# Residue replacements in an antibody Fv modelled against toxin HicA

Target, toxin HicA from Chloroflexota: MTGLPPLKVREVVKGLQTLGFEKIRQKGGHAIFHHQDCRRALIPIHPAKTVSPYLLSDILKHLEIEENEFLRAAGRR

Starting Fv, numbered sequentially along each chain: VH: QVQLQESGPGLVKPSETLSLTCTVSGFSVNDGKWHWVRQAPGKGLEWLGVISKDGDTNYNTPFTSRLTISVDTSKNQFSLKLSSVTAADTAVYYCARSKGSAFDHWGQGTLVTVSS VL: EIVLTQSPDFQSVTPKEKVTITCRASQSAYLTLHWYQQKPDQSPKLLIKHATTLASGIPSRFSGSGSGTDFTLTINSLEAEDAATYYCQQLYRFPNTFGQGTKLEIK

The two are predicted to dock like this:
Amino acid sequence: MTGLPPLKVREVVKGLQTLGFEKIRQKGGHAIFHHQDCRRALIPIHPAKTVSPYLLSDILKHLEIEENEFLRAAGRR
Amino acid sequence: QVQLQESGPGLVKPSETLSLTCTVSGFSVNDGKWHWVRQAPGKGLEWLGVISKDGDTNYNTPFTSRLTISVDTSKNQFSLKLSSVTAADTAVYYCARSKGSAFDHWGQGTLVTVSS
Amino acid sequence: EIVLTQSPDFQSVTPKEKVTITCRASQSAYLTLHWYQQKPDQSPKLLIKHATTLASGIPSRFSGSGSGTDFTLTINSLEAEDAATYYCQQLYRFPNTFGQGTKLEIK
């Protein structure tokens, strides 16, 4: 189990944008965030929802982002 | 131990193509993003571009028409081709890995001289 | 494009003293700024990532601070082996850019 709390979608988007990711496509309930170093991930973006700690942990691992660094970027540290 | 090693010709004639290979050992090219950076003699560092394991690339603007970066996951290598070189392309060329946008591993560098 | 301007270009320093090097970004790079050390005839080595996080294997006398447009690399008790050129680098906005470098020499 990850040490991440559940985060609102807005907090996840804030963390990604703070780390230099941009939304490049949105389709339905998902958006693709892309970094100029070619990292990218598909993020669920339903405004009222949270991203589970398990899903967020998988996203951060895929994006090569350390959990504490992400929490700082999202404003939770 | 992670090691990156550049290889290729050290002398290239003007108007020809500079071609380098970076061999990665100790890690898979699937683990990180892979960059070329160069440094002209006595000058600072200049980023050329990046490739992912899936072949997605992003090139620095001055190089978009001349630069090709490729990856061969079966050989654990990635490569650089820079076409139509001039003396201004003389530099030490580094390959590097990034994790989370920081370059945490660098090759030792190889000098490429563009001269008749 | 974000231009990174380092200060000073060159500094002659005495062992055991505290050294600071600054990096100023022409527009905000938030926390996505990294520091590298390059000794003569060697490749760069990562020192500090994301403005403040010490890289693996780097001595604790190195530290980083700042955010946005003003960043500082600090060496708290300089050692002779720290003579090198130091670069800041941002990958917050395209394209990736480096500062012009700061050369430290030992008195």
């Amino acid at each position: 189990m990850t040490g991440l709390p559940p985060l609102k979608v807005r907090e996840v988007v804030k963390g990604l944008q703070t780390l230099g990711f941009e939304k490049i496509r949105q389709k339905g309930g998902h958006a693709i965030f892309h970094h100029q170093d070619c990292r990218r991930a598909l993020i669920p973006i339903h405004p009222a929802k949270t991203v589970s700690p398990y899903l967020l942990s998988d996203i951060l691992k895929h994006l090569e982002i350390e959990e504490n660094e992400f929490l700082r970027a999202a404003g939770r540290r | 131990q992670v090691q990156l090693q550049e290889s290729g010709p050290g002398l290239v004639k003007p108007s020809e193509t500079l071609s380098l290979t970076c061999t990665v050992s100790g890690f898979s090219v699937n683990d990180g993003k892979w960059h070329w950076v160069r440094q002209a003699p006595g000058k600072g560092l200049e980023w050329l571009g990046v490739i992912s394991k899936d072949g997605d690339t992003n090139y620095n603007t001055p190089f978009t028409s001349r630069l090709t970066i490729s990856v061969d996951t079966s050989k654990n290598q990635f490569s650089l081709k820079l076409s139509s070189v001039t003396a201004a392309d003389t530099a030490v060329y580094y390959c590097a890995r990034s994790k989370g946008s920081a370059f945490d591993h660098w090759g030792q560098g190889t000098l490429v001289t563009v001269s008749s | 494009e974000i231009v990174l301007t380092q200060s000073p270009d060159f500094q002659s320093v005495t062992p055991k003293e505290k050294v600071t090097i600054t990096c100023r970004a022409s527009q905000s790079a938030y926390l996505t700024l990294h520091w590298y050390q390059q000794k003569p005839d060697q490749s760069p080595k990562l020192l500090i990532k994301h403005a403040t996080t010490l890289a693996s294997g780097i001595p604790s006398r190195f530290s980083g601070s700042g955010s946005g447009t003003d960043f500082t690399l600090t060496i708290n008790s300089l050692e002779a082996e720290d003579a090198a050129t130091y670069y800041c680098q941002q990958l917050y906005r395209f394209p990736n850019t480096f500062g012009q470098g700061t050369k430290l020499e030992i008195k």

All structures were predicted, and every statement about binding was computed from them rather than measured.

## Heavy-chain G32R and S52I

Heavy-chain Gly32 and Ser52 only grazed target Glu64 and Cys38, respectively. With G32R and S52I, the variant was expected to be a much weaker binder than its parent, the starting sequence. Arg32 formed a salt bridge with Glu64 and Ile52 packed against Cys38, but heavy-chain Lys33 approached the positive charge of target Arg39. That repulsion may have outweighed the gains.

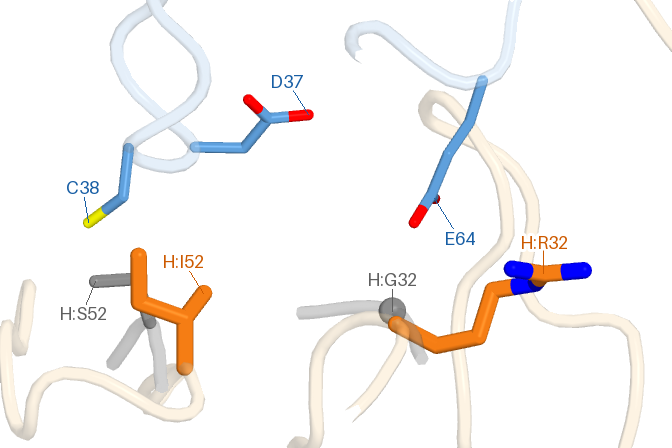
Heavy-chain G32R and S52I are shown with old side chains in gray, new ones in orange, and target Asp37, Cys38 and Glu64 in blue. In every panel, a dashed line is a polar contact in that particular model; only those that persist from model to model count as bonds in the text.

## Heavy-chain S52G and G100E

S52G and G100E replaced heavy-chain residues lying lightly against target Cys38 and against Arg39 and Glu64, respectively. A much weaker binder was predicted. Glu100 sat near target Glu69, suggesting that this acidic patch repelled the added carboxylate.

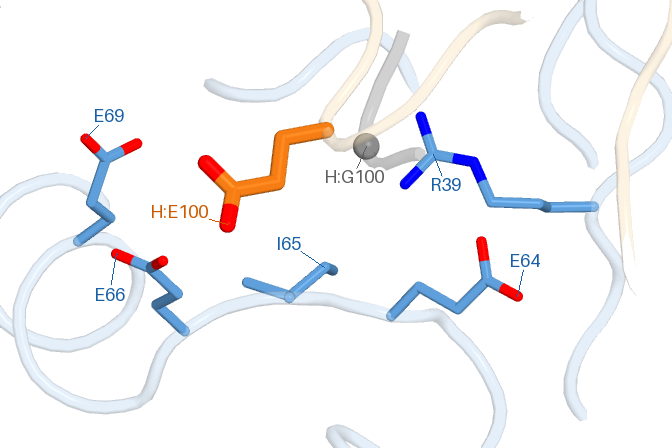
Heavy-chain G100E is shown with target Arg39, Glu64, Glu66 and Glu69.

## Heavy-chain V50M and G100A; light-chain Y92T and F94I

Before these replacements, heavy-chain Val50 contacted target Asp37 and Gly100 grazed Arg39 and Glu64, while light-chain Tyr92 covered target Thr18 and Gly20 and Phe94 met Gln36. The variant was expected to be a weaker binder. Ala100 and Ile94 added backbone hydrogen bonds, but the small Thr92 lost the aromatic packing, and heavy-chain Lys33 lost its salt bridge with target Glu64. Either loss could have been responsible.

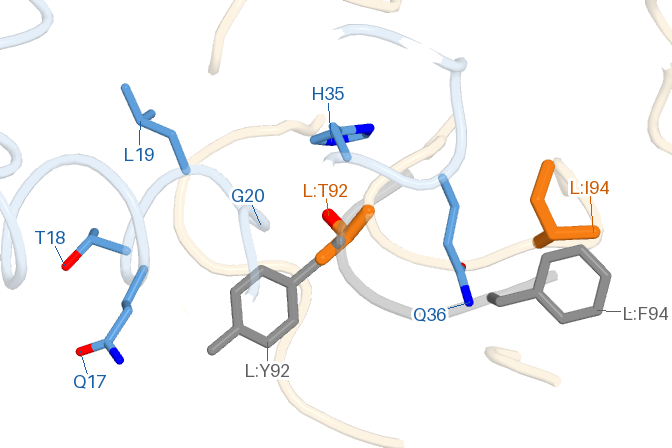
Light-chain Y92T and F94I are shown with target Thr18, Gly20, His35 and Gln36.

## Heavy-chain K33R; light-chain Y30N

K33R replaced a heavy-chain lysine that lay against target Arg39 and paired with Glu64; Y30N replaced a light-chain tyrosine resting on target Thr18. This variant was expected to be a stronger binder and became the parent sequence. Arg33 kept the salt bridge without packing against Arg39, Asn30 still met Thr18, and light-chain Leu31 gained contact with target Ala73. Arginine's broad charged group may have suited Glu64 better, although neither replacement was tested alone.

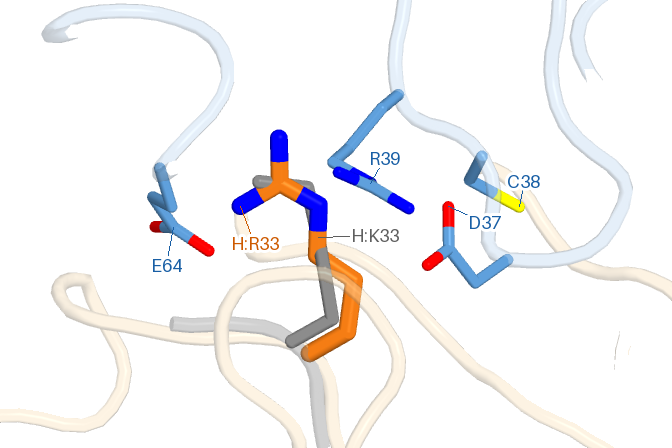
Heavy-chain K33R is shown with target Asp37, Arg39 and Glu64.

## Heavy-chain S52M and D56N; light-chain L91F and P95A

Both replaced heavy-chain residues, Ser52 and Asp56, bordered target Cys38. The light-chain Leu91 backbone hydrogen-bonded to target His35 and Gln36, and Pro95 brushed Gln36. The prediction was for a much weaker binder. Met52 and Phe91 added packing, but Asn56 loosened from Cys38, and light-chain positions 91 and 93 lost backbone bonds to Gln36. The extra bulk may have disturbed this polar network.

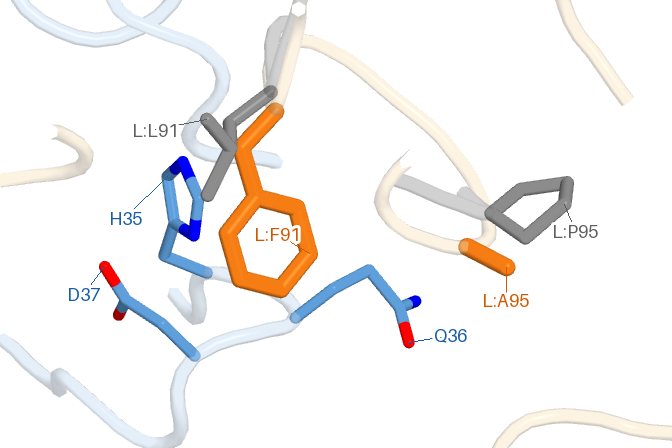
Light-chain L91F and P95A are shown with target His35, Gln36 and Asp37.

## Heavy-chain K99H; light-chain T32F

Heavy-chain Lys99 formed a salt bridge with target Glu64, and light-chain Thr32 hydrogen-bonded to the target Thr18 backbone. K99H with T32F was expected to give a far weaker binder. His99 and Phe32 packed against target Glu64 and Leu19, respectively, but made neither polar bond. Light-chain Leu31 also lost target Arg72 and Ala73, perhaps displaced by the neighbouring ring.

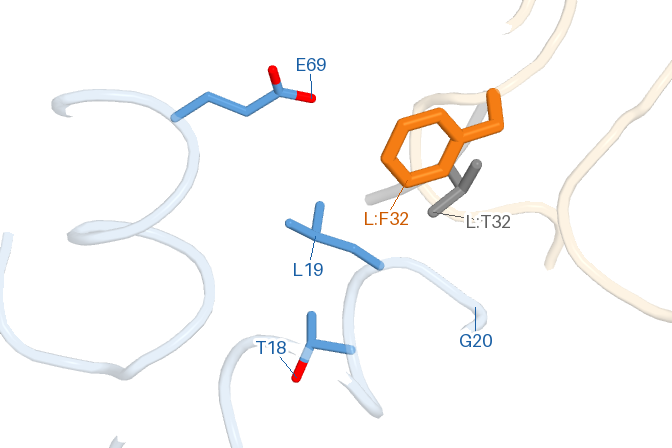
Light-chain T32F is shown with target Thr18, Leu19 and Glu69.

## Light-chain L31F and R93K

Light-chain Leu31 lay against target Thr18, Arg72 and Ala73, while Arg93 paired with target Glu22 and bonded through its backbone to Gln36. After L31F and R93K, predicted binding was about the same, and the parent sequence was retained. Phe31 additionally reached target Leu19, possibly offsetting the loss of the Glu22 salt bridge and the light-chain Thr32 hydrogen bond.

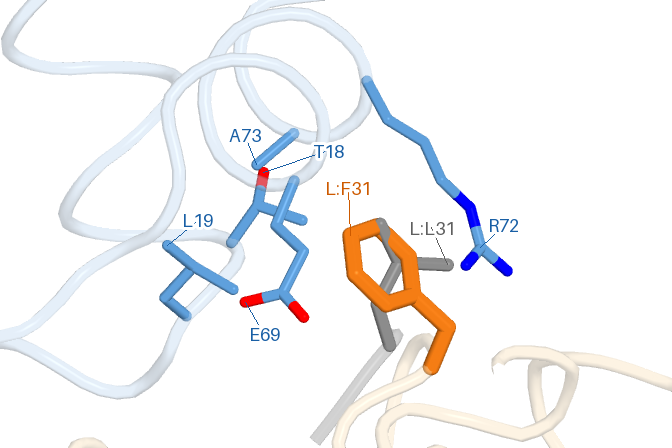
Light-chain L31F is shown with target Thr18, Leu19, Arg72 and Ala73.

## Heavy-chain D56R and N58T; light-chain N30L and L31V

In the parent sequence, heavy-chain Asp56 touched target Cys38 and Asn58 bonded to the Gln36 backbone; light-chain Asn30 and Leu31 both met target Thr18. Replacing all four was expected to produce a much weaker binder. Thr58 kept its bond and Arg56 added one to the Cys38 backbone, but Arg56 also neared target Arg40, and both light-chain positions lost steady contact. Repulsion and lost packing probably both contributed.

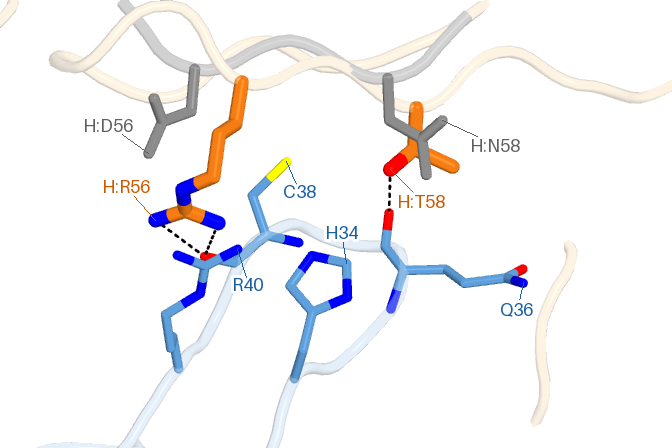
Heavy-chain D56R and N58T are shown with target Gln36, Cys38 and Arg40.

## Heavy-chain S98P; light-chain T32L, T52D and Y92F

Heavy-chain Ser98 skimmed target Glu64. Light-chain Thr32 and Thr52 hydrogen-bonded to target Thr18 and Arg72, respectively, and Tyr92 covered Thr18 and Gly20. With these replaced, a weaker binder was expected. Asp52 gained a salt bridge to Arg72 and Phe92 preserved the ring contacts, but Leu32 traded its hydrogen bond for contact with target Leu19. Reduced packing by heavy-chain Lys99 and light-chain Leu31 may have tipped the balance.

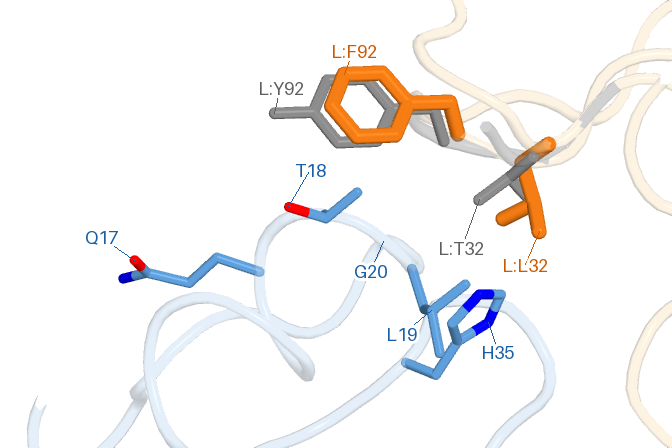
Light-chain Y92F and T32L are shown with target Thr18, Leu19 and Gly20.

## Heavy-chain S101R; light-chain L31T, Y92L and P95R

Heavy-chain Ser101 lay loosely beside target His35, Asp37 and Arg39. Light-chain Leu31 and Tyr92 packed around target Thr18, and Pro95 brushed Gln36. The variant replacing them was expected to be a far weaker binder. The Fv shifted on the target, with Arg101 pairing with target Glu69 but crowding Arg39. Thr31 and Leu92 both left Thr18, suggesting that the new arrangement sacrificed useful packing.

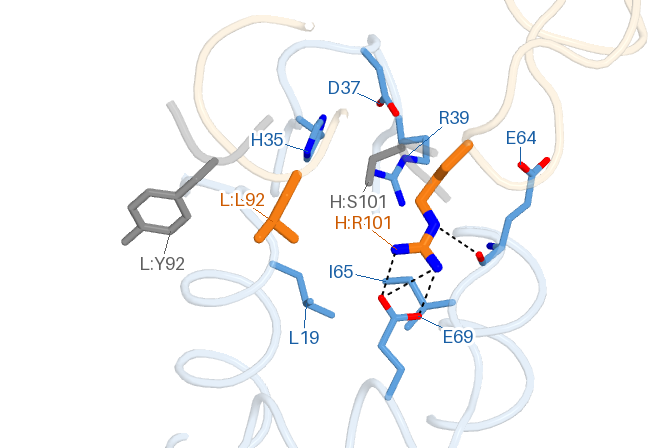
Heavy-chain S101R and light-chain Y92L are shown with target Leu19, His35, Arg39, Glu64 and Glu69.

## Heavy-chain R33Y; light-chain N96Y

Heavy-chain Arg33 paired with target Glu64, and the light-chain Asn96 backbone bonded to target Gln36. Tyrosine at both positions was expected to make a weaker binder. Tyr96 packed along target His35 to Asp37 and hydrogen-bonded to that backbone, while Tyr33 rested on target Arg39. These contacts apparently did not compensate for the lost salt bridge.

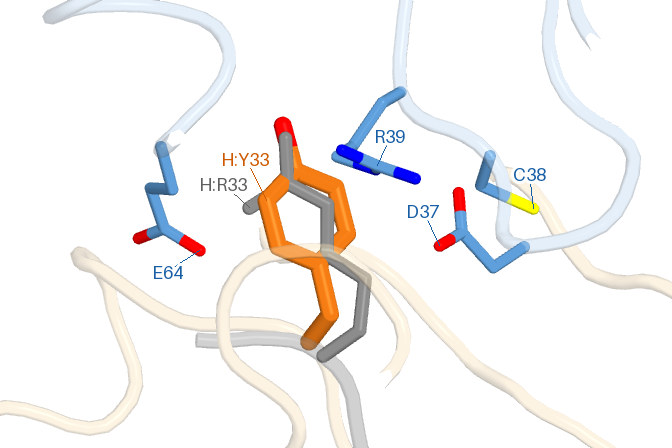
Heavy-chain R33Y is shown with target Asp37, Arg39 and Glu64.

## Heavy-chain T57V; light-chain T32N, H50Y and T53N

Heavy-chain Thr57 grazed target Cys38, and light-chain Thr53 grazed target Glu66 and Glu69. Light-chain Thr32 bonded to target Thr18, and His50 to Glu69 and Arg72. The variant was expected to bind about as well as the parent sequence, which was kept. Asn32 preserved its hydrogen bond, whereas Tyr50 lost the one to Glu69. Both reached target Leu19, plausibly an even exchange.

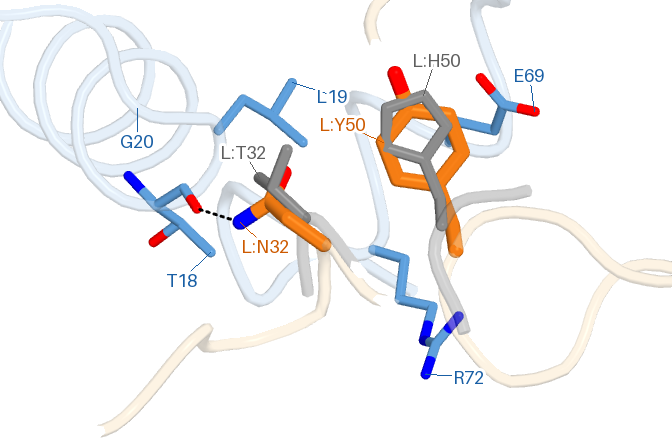
Light-chain H50Y and T32N are shown with target Thr18, Leu19, Glu69 and Arg72.

## Heavy-chain K99R; light-chain T52S, L91A and F94S

Heavy-chain Lys99 paired with target Glu64. Light-chain Thr52 bonded to target Arg72, the Leu91 backbone bonded to His35 and Gln36, and Phe94 lay against Gln36. These replacements gave a variant expected to be a stronger binder, which became the parent sequence. Ala91 and Ser94 kept their predecessors' contacts, and the light-chain Asn96 side chain took over from its backbone in bonding to Gln36. Smaller residues may have accommodated Gln36 better. Arg99 retained only packing and Ser52 lost its bond, so their contacts did not explain the gain.

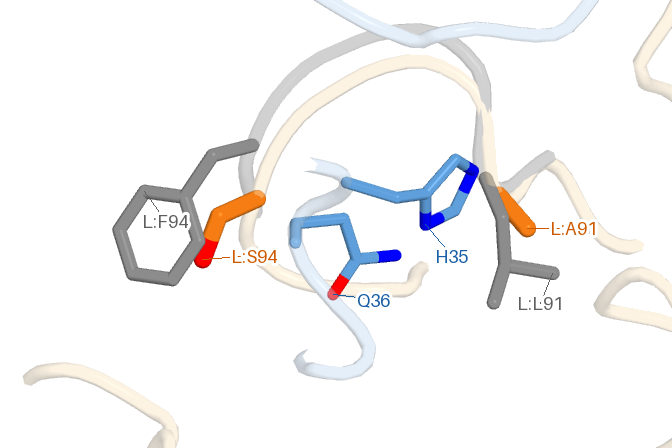
Light-chain L91A and F94S are shown with target His35 and Gln36.

## Heavy-chain R99K and A102S; light-chain N30G and S94F

Heavy-chain Arg99 rested on target Glu64, and Ala102 had no steady partner; light-chain Asn30 and Ser94 met target Thr18 and Gln36, respectively. The variant, which included two reversions, was expected to be a weaker binder. Lys99 regained its salt bridge, but Gly30 scarcely reached Thr18 and heavy-chain Arg33 approached target Arg39. Those last two changes, or the restored bulk of Phe94, may have been responsible.

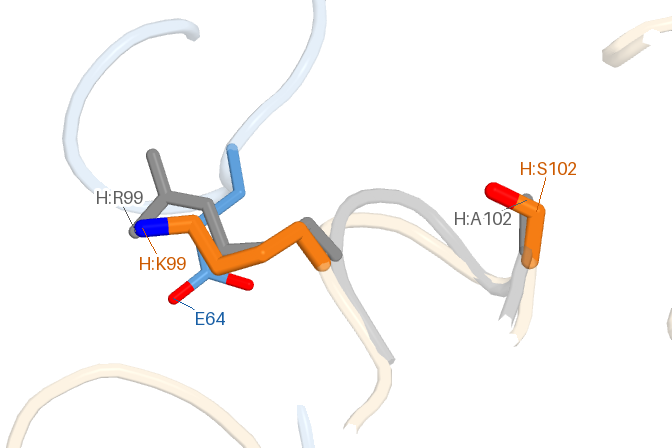
Heavy-chain R99K and A102S are shown with target Glu64.

## Light-chain L31D and T53H

Light-chain Leu31 contacted target Thr18, Arg72 and Ala73, and Thr53 hydrogen-bonded to Arg72. L31D with T53H was expected to yield a weaker binder. His53 kept the bond, but Asp31 made no steady contact, and light-chain Lys49 lost its salt bridge with target Glu66. A short, charged side chain was probably ill suited to the surface that leucine had covered.

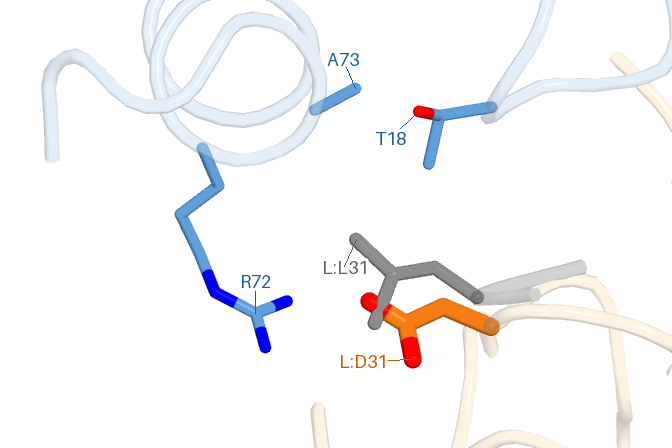
Light-chain L31D is shown with target Thr18, Arg72 and Ala73.

## Heavy-chain K33R and K99R; light-chain Y30N, T52S, L91A and F94S

The best design carried these six replacements. Its interface was confidently predicted, and it was expected to be a much stronger binder than the starting Fv.

Final sequence: VH: QVQLQESGPGLVKPSETLSLTCTVSGFSVNDGRWHWVRQAPGKGLEWLGVISKDGDTNYNTPFTSRLTISVDTSKNQFSLKLSSVTAADTAVYYCARSRGSAFDHWGQGTLVTVSS VL: EIVLTQSPDFQSVTPKEKVTITCRASQSANLTLHWYQQKPDQSPKLLIKHASTLASGIPSRFSGSGSGTDFTLTINSLEAEDAATYYCQQAYRSPNTFGQGTKLEIK

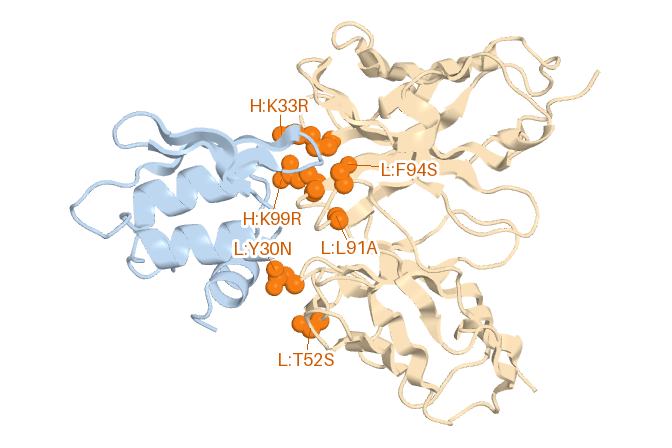
The final complex is shown with HicA in pale blue, the Fv in pale orange and the replaced side chains as orange spheres.

The predictions favored basic residues facing the target's acidic patch: arginines at heavy-chain 33 and 99 beside Glu64, and light-chain Lys49 beside Glu66 and Glu69. Around target Thr18, they favored a large hydrophobic residue at light-chain 31, a small polar one at 32 and an aromatic ring at 92. Target His35 and Gln36 were best met by small residues at light-chain 91 and 94, with hydrogen bonds from the position 91 backbone, light-chain Asn96 and heavy-chain Asn58.

The predictions disfavored positive charge crowded against target Arg39 or Arg40, an acid at heavy-chain 100, and loss of the heavy-chain 33 salt bridge or the light-chain 31 packing. Because every variant combined replacements, these preferences remained inferences.